# Shaping a minibinder against cytochrome c oxidase subunit I

The target was a betaproteobacterial sequence annotated as cytochrome c oxidase subunit I, possibly a single domain of that protein. Its site comprised a highly charged helix, neighbouring strands with exposed hydrophobic side chains, and the surrounding loops.

Target sequence: MDGSAFRLSQLRGRWVLLQIDSGACAEGCGKKLLYMRQVRLAQGKDAERIERMWLLADGAPPDAALLRDHEGLRVARAPGRAFVAEFPAARSPADHIYLLDPLGNLVLRFPSDPDAQRMVKDLARLLRASRVG

Starting binder, 85 residues: MTIDEFIEDLDEAIEEGASPLLIYLIILYFVREFKGDPEELEKRLEKIFKRLDKYDAPDYYDLEVAGKNPEEIKKEIKEELRKKR

Predicted starting complex, target first:
């Protein structure tokens, strides 16, 4: 993990599955990472159009063993309260996975405890409709 | 993707009860990259929009994401089509 603050411009050009959660990564955080990995892989040849991002909500460092299970996952520190406030939440941003488009726009918030098969289908529909990313 | 293929994909999504937000987003992204005849696409989409006026499916994704509701996305779709004329 580098210590630099995250900027949305760093992700331009690809779709992004994103979570905002503590680096201490409790069960909910780990489940979101698993879903992000599985949903991306389920896109097959289009998986390369999707980045995965974990924005750390605190200073807790992620476990190295966890990061080995999520090769290619981008990890960065959330830039601050104002940035996090742009992510709508029913209770907490930590309850959700978010989707950003290749221009860095926030386009979807998945519900807490999402249906992975629906995530796969819906993302595939967006990727099929767009050739950008 | 041709207009016919795209409309078929939309019809399938509607029949499967996809979120209204997702349907409008699918349309927006297709329109942004579409390079064919915009008047033909607009005619086909007007039929879809009329169908969506009666469409009653739960919104799985919550309309507050990105500060846009389906009506705002529909306006954006129409502006994108206007730019292509």
């Amino acid at each position: 993990m580098d210590g630099s603050a995250f900027r949305l411009s760093q992700l331009r050009g690809r779709w992004v599955l994103l979570q905002i959660d503590s680096g201490a990564c409790a069960e909910g955080c780990g489940k979101k990472l698993l879903y992000m990995r599985q949903v991306r892989l389920a896109q097959g040849k289009d998986a390369e159009r999707i980045e995965r991002m974990w924005l750390l909500a605190d200073g807790a460092p992620p476990d190295a063993a966890l990061l080995r299970d999520h090769e290619g996952l981008r990890v960065a520190r959330a830039p601050g309260r104002a940035f996090v406030a742009e992510f709508p939440a029913a209770r907490s941003p930590a309850d959700h996975i978010y989707l950003l488009d290749p221009l860095g726009n926030l386009v979807l918030r998945f519900p807490s405890d999402p249906d992975a098969q629906r995530m796969v289908k819906d993302l595939a529909r967006l990727l099929r409709a767009s050739r950008v990313g | 993707m041709t207009i016919d293929e795209f409309i078929e994909d939309l019809d399938e999504a509607i029949e499967e009860g996809a979120s209204p937000l997702l349907i409008y987003l699918i349309i927006l992204y297709f329109v942004r990259e579409f390079k064919g005849d915009p008047e033909e696409l607009e005619k086909r989409l007007e039929k879809i929009f009329k169908r969506l006026d009666k469409y009653d499916a739960p919104d799985y994704y919550d309309l507050e994401v990105a500060g846009k509701n389906p009506e705002e996305i529909k306006k954006e779709i129409k502006e994108e089509l206007r730019k292509k004329r």

All structures and binding effects described here were computed, and none were measured. Mutations were always in the binder; W15 and all residues numbered 88 or above belong to the target. Each mutant was compared with the parent sequence, the best design up to that point, and its mutations were kept only where stated.

## The strand edge and the second helix

The first mutant combined L63→P and A66→I in a binder loop. L63 had no stable contact, and A66 only grazed the target's P88. Predicted affinity increased, and this became the parent sequence. P63 found no partner, but I66 rested against V107, suggesting that the larger hydrophobic side chain reached the strand better.

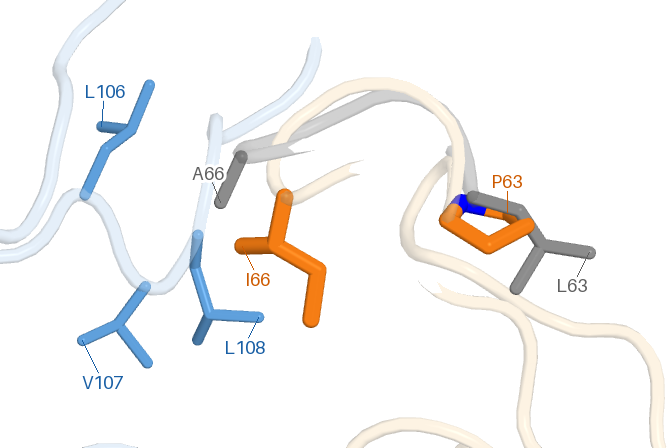
L63→P and A66→I near target L106, V107 and L108, with old side chains gray, new ones orange and target residues blue. These views use one predicted model apiece and draw its polar contacts as dashes; the text follows the consensus of the predictions, so the two can differ.

Next came Y29→K, E33→D and Y60→E. Y29 had touched W15, V107 and L126 and hydrogen-bonded to D101; E33 had met S130 and V132, and Y60 had met P111 and R118. The mutant ranked lower. K29 formed a salt bridge with D101 but left V107 and L126, D33 bonded to S130, and E60 lost contact. Reduced aromatic packing was a plausible cause.

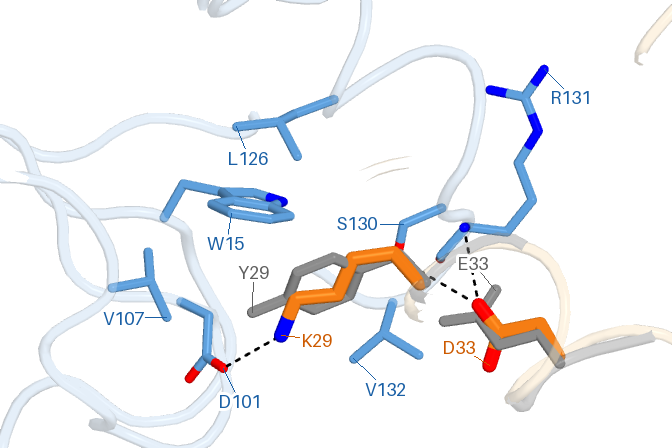
Y29→K and E33→D beside target W15, D101 and S130.

E33→V removed a hydrogen bond to the V132 backbone, while V65→L altered a residue lying against L106, L108 and R109. Predicted affinity was essentially unchanged. V33 still touched S130, and L65 met P88 and R109, so that bond appeared dispensable here.

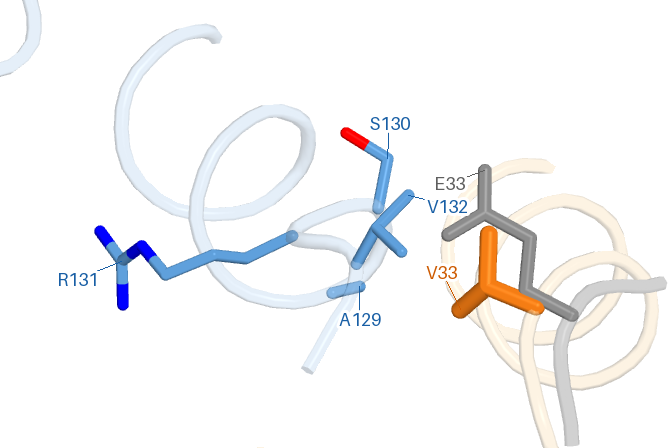
E33→V near target S130 and V132.

Y61→L was paired with I66→V. Y61 had contacted L108 and F110 and hydrogen-bonded to D122, and I66 had touched V107. The pair ranked level with the parent sequence. L61 reached only R118, but V66 spread along the strand and formed a backbone hydrogen bond with V107, perhaps offsetting the loss.

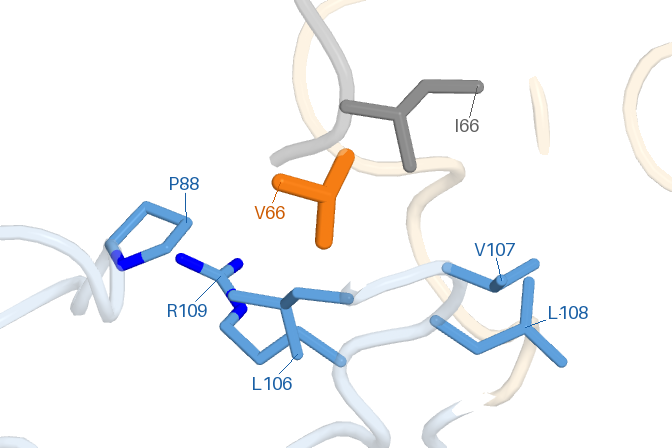
I66→V alongside target P88 and L106 through R109.

L25→S and E33→D changed second-helix residues that had touched L108 and the S130–V132 stretch, respectively. This mutant underperformed badly in silico. S25 made no lasting contact, and D33 shifted to R131. A small polar serine probably covered the hydrophobic strand poorly, although its effect was not isolated.

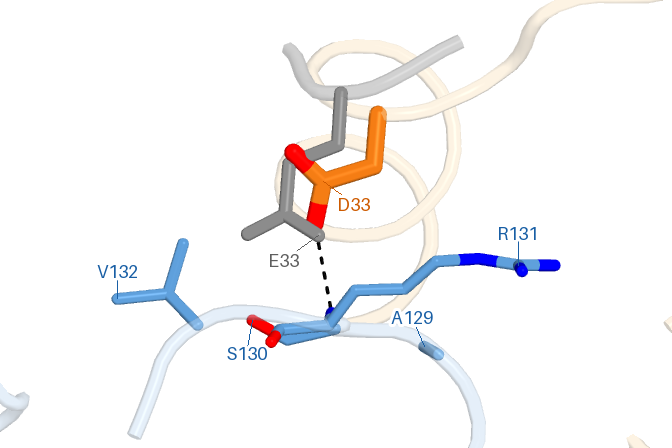
E33→D near target S130, R131 and V132.

Y29→K returned with D62→K, replacing the ring beside W15 and an acid paired with R109. Predicted affinity decreased sharply. K29 held only a salt bridge to D101, while K62 approached the positive R118. Lost packing and charge repulsion may both have contributed.

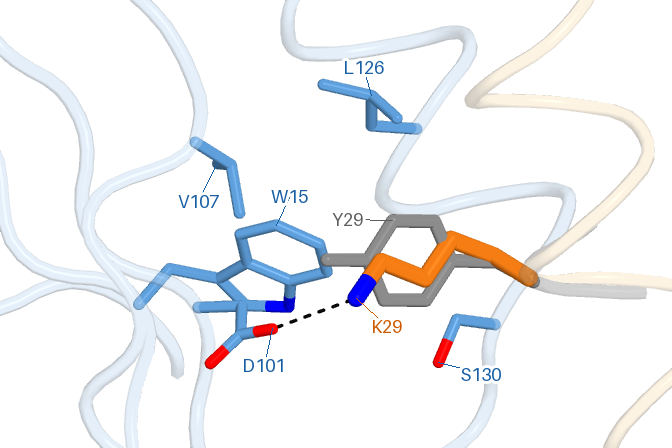
Y29→K among target W15, D101, V107 and L126.

## Along the target's charged helix

E16→A, K35→S and Y60→F came together. E16 had formed salt bridges with K121 and R125, K35 had no regular partner, and Y60 had hydrogen-bonded to the D115 backbone. By the model, the mutant was less likely to bind. A16 merely brushed R125, S35 stayed free, and F60 retained only R118. Losing the carboxylate and hydroxyl likely cost useful polar contacts.

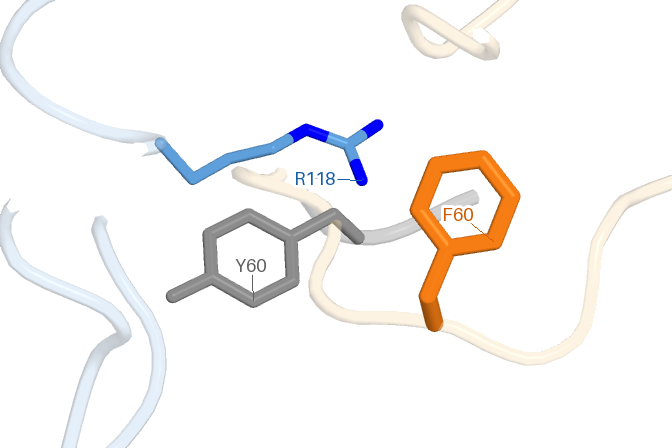
Y60→F beside target R118, with the old binder laid onto the new pose.

In E16→N, L22→A and E64→Y, the same salt-bridging glutamate changed along with L22, which lay against D122 and L126, and E64, which skimmed P88. The combination ranked lower. N16 and A22 scarcely reached the helix, and Y64 had no stable contact, consistent with losses in both charge pairing and packing.

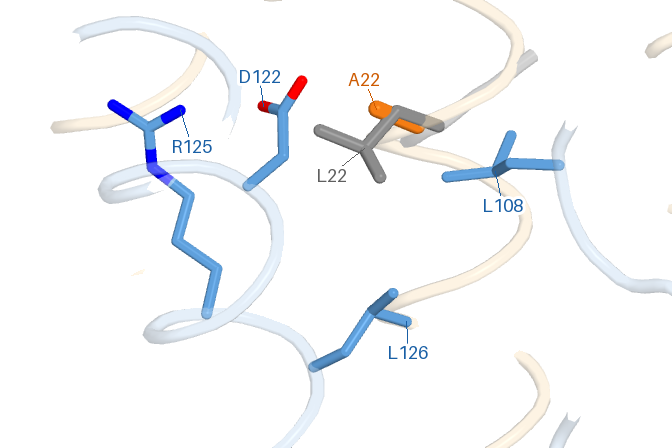
L22→A facing target L108, D122 and L126.

Another mutant carried L22→M, E33→Y and Y60→I, at positions whose partners had included L126, S130 and P111, respectively. It was predicted to diminish binding. M22 kept leucine's contacts and added L108, whereas Y33 held only V132 and I60 disengaged. The cost may therefore have arisen outside position 22.

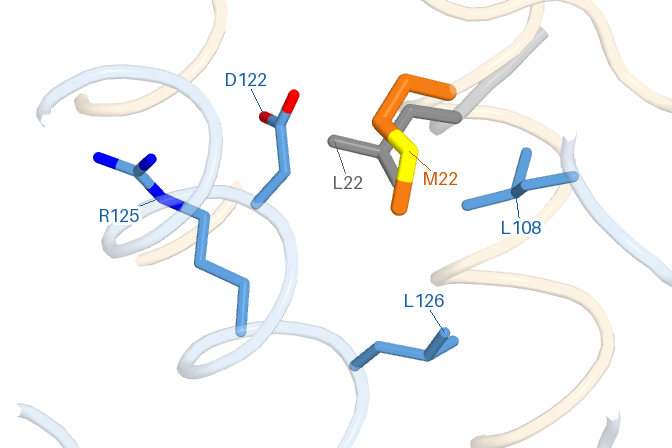
L22→M near target L108, D122 and L126.

Y29→V, F34→H and V65→I replaced the tyrosine bonded to D101, a phenylalanine grazing V132 and a valine on the strand. The mutant underperformed in silico. I65 preserved the strand contacts and H34 had none, while V29 touched A129 and S130 instead of tyrosine's partners. Valine was probably too short to substitute.

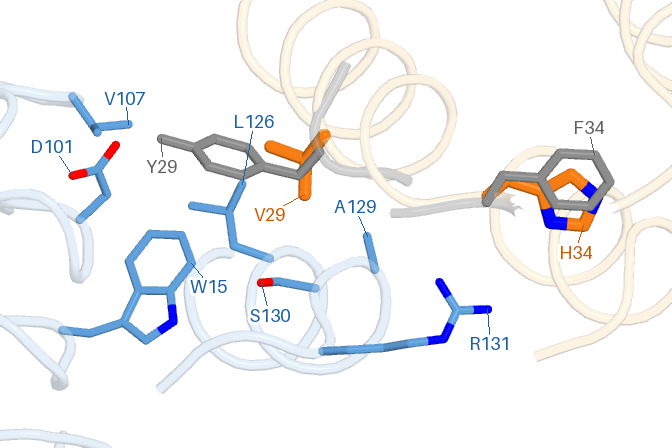
Y29→V and F34→H with target W15, D101, A129 and S130.

L22→H and E33→A altered the contacts with D122 and L126 and with S130 and V132. Predicted affinity decreased. H22 retained only D122, and A33 only S130. The more polar histidine may have been a poor neighbour for L126.

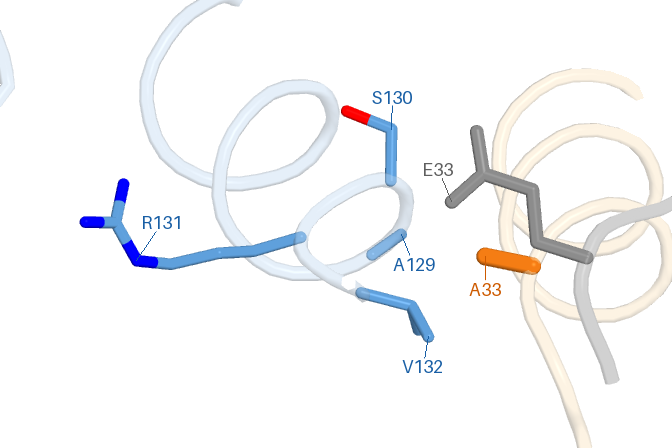
E33→A beside target S130 and V132.

A18→K, L21→E and L22→F followed. A18 had lightly touched R118 and R125, L21 had grazed L108, and L22 had rested on D122 and L126. This mutant outperformed the parent sequence in silico and replaced it. K18 formed a salt bridge with D122 despite the nearby R125, F22 added L108 to leucine's contacts, and E21 had no partner. Binder E12 also paired with K121 and R125. Better charge pairing and fuller packing could each explain the gain.

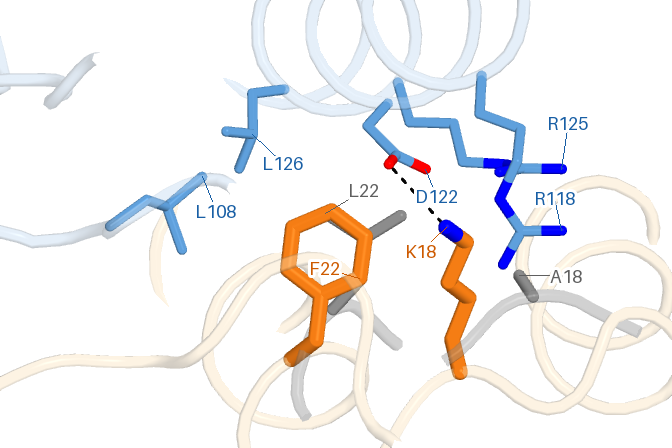
L22→F and A18→K near target L108, D122, R125 and L126.

## The patch around target W15 and V107

Y29→R and I66→Q were then made. In the new parent sequence, Y29 touched W15, D101 and L126, while I66 contacted P88, Y98 and L106 through R109. The mutant ranked far lower. The binder shifted, R29 lost contact, and Q66 held only V107, suggesting that these polar replacements could not sustain the hydrophobic packing.

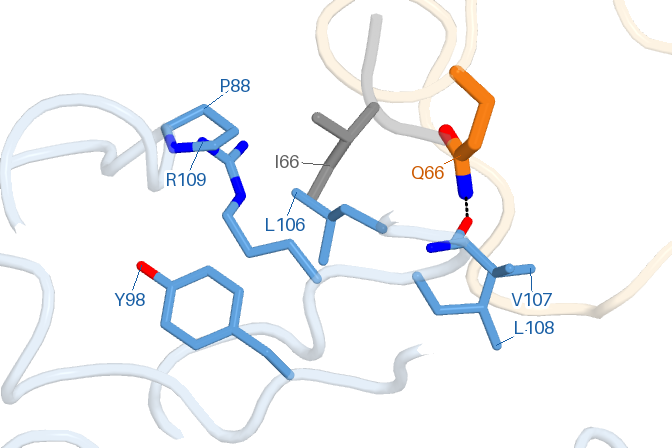
I66→Q against target P88, Y98 and L106 through R109.

Y29→S changed that tyrosine again, alongside K35→S at a residue now touching G133. The model made binding much less likely. S29 reached only A129, and S35 hardly met G133. As with the other replacements at position 29, losing the large ring seemed the likeliest cause.

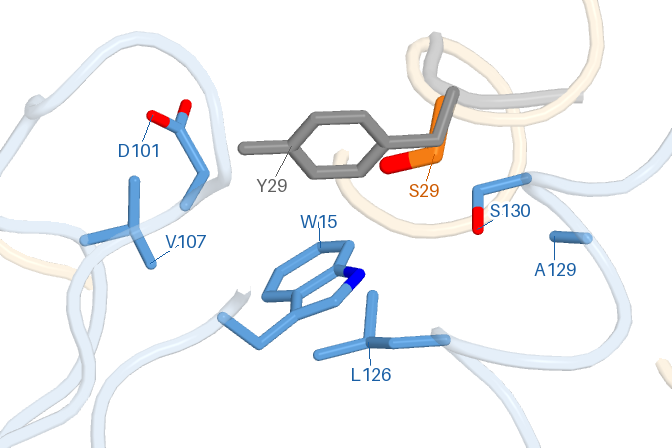
Y29→S near target W15, D101, L126 and A129.

## Target K121, R125 and their neighbours

A13→S, K18→I and F30→H altered residues touching R125, D122 and A129, respectively. Predicted affinity fell steeply. S13 hydrogen-bonded to R125, I18 lay along the helix, and H30 stayed on A129. The salt bridge to D122 disappeared, as did those from binder E12 and E16 to K121, which may explain the drop.

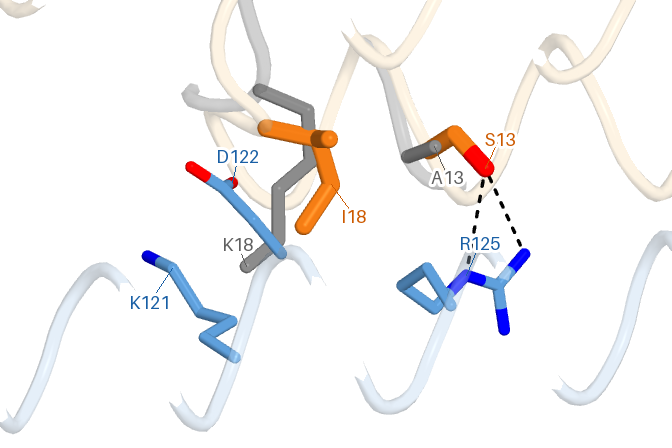
K18→I and A13→S by target K121, D122 and R125, with the old binder overlaid on the new pose.

E16→D shortened the acid paired with K121 and R125, and D62→N neutralized one now paired with R118. The ranking barely moved. D16 kept both salt bridges, suggesting that charge mattered more than length. N62 only grazed P111, giving up attraction to R118 but perhaps also repulsion from D122.

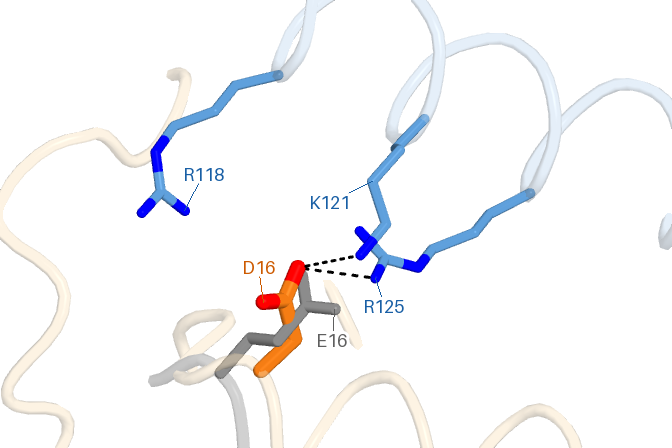
E16→D facing target R118, K121 and R125.

F22→L, F30→L and P63→S were combined. F22 had touched L108, D122 and L126, F30 had met A129, and P63 now lay against L108 and F110. Predicted binding stayed about the same. L22 lost L126, L30 moved to V132, and S63 kept F110 while hydrogen-bonding to D122. The new contacts may have balanced the losses.

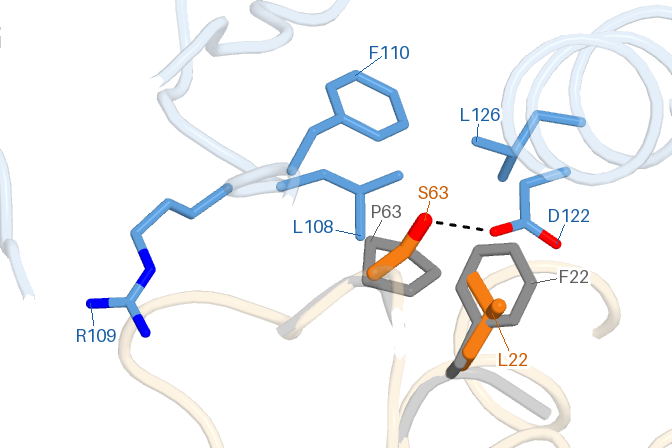
P63→S and F22→L near target L108, F110, D122 and L126.

A13→V and E16→F changed the alanine against R125 and the glutamate bridging K121 and R125. Together they were predicted to diminish binding. V13 still touched R125, but F16 only skimmed the arginines, so the missing negative charge was a likely factor.

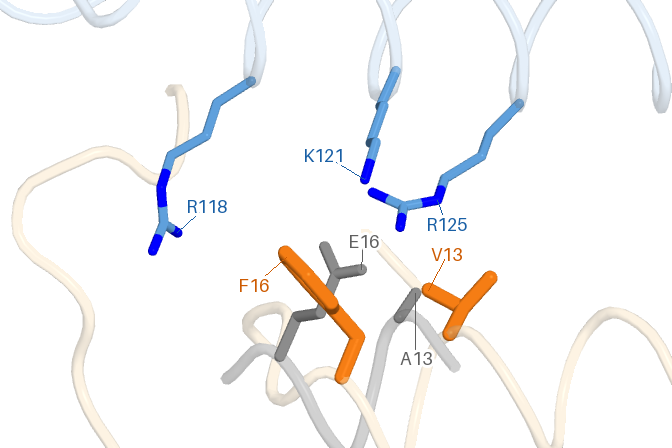
E16→F and A13→V beside target R118, K121 and R125.

A13→I enlarged the same neighbour of R125, while E72→K reversed a charge with no stable target contact. The mutant ranked lower. I13 remained on R125 and K72 stayed unengaged, but binder E12 lost both salt bridges. The added bulk may have disturbed that pairing, though a longer-range effect of K72 could not be excluded.

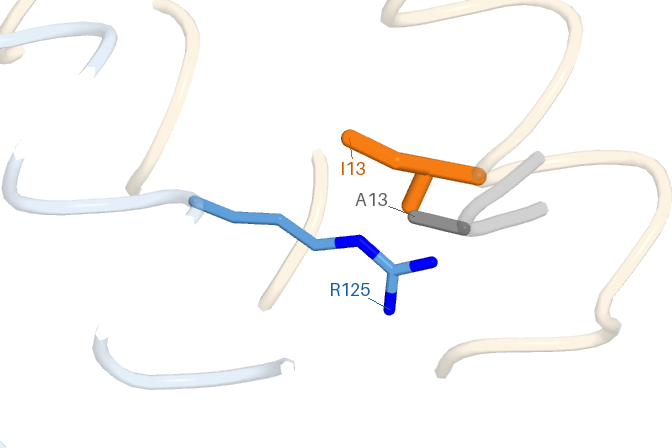
A13→I against target R125.

## The whole interface

The best design carried A18→K, L21→E, L22→F, L63→P and A66→I, and ranked far higher than the starting binder in silico.

Final sequence: MTIDEFIEDLDEAIEEGKSPEFIYLIILYFVREFKGDPEELEKRLEKIFKRLDKYDAPDYYDPEVIGKNPEEIKKEIKEELRKKR

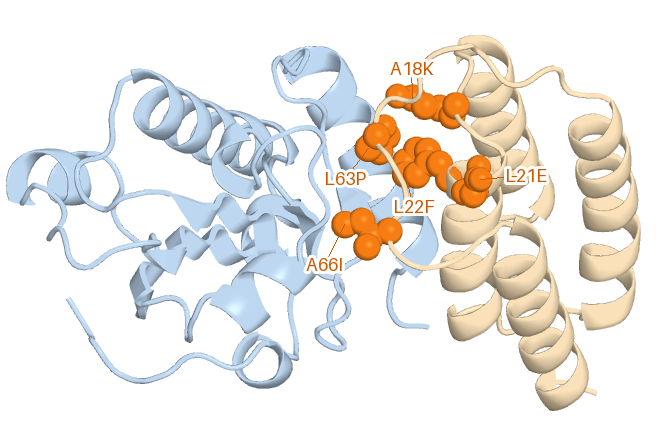
The final complex, with the target pale blue, the binder pale orange and side chains differing from the start as orange spheres.

The predictions favored a hydrophobic centre bordered by complementary charges, although grouped mutations left individual contributions uncertain. The clearest preference was tyrosine at binder position 29, with its ring against target W15 and L126 and its hydrogen bond to D101. The model also favored phenylalanine or leucine at 22, leucine at 25, and isoleucine or valine at 66 along the target strand.

At the charged helix, the favored arrangement had acids at binder positions 12 and 16 facing target K121 and R125, alanine at 13, and lysine at 18 facing target D122. Binder positions 33, 61, 62, 63 and 65 tolerated some substitutions. The predictions argued against replacing Y29, putting small or polar residues at 22 or 25, adding bulk at 13, or removing the charges at 16 and 18.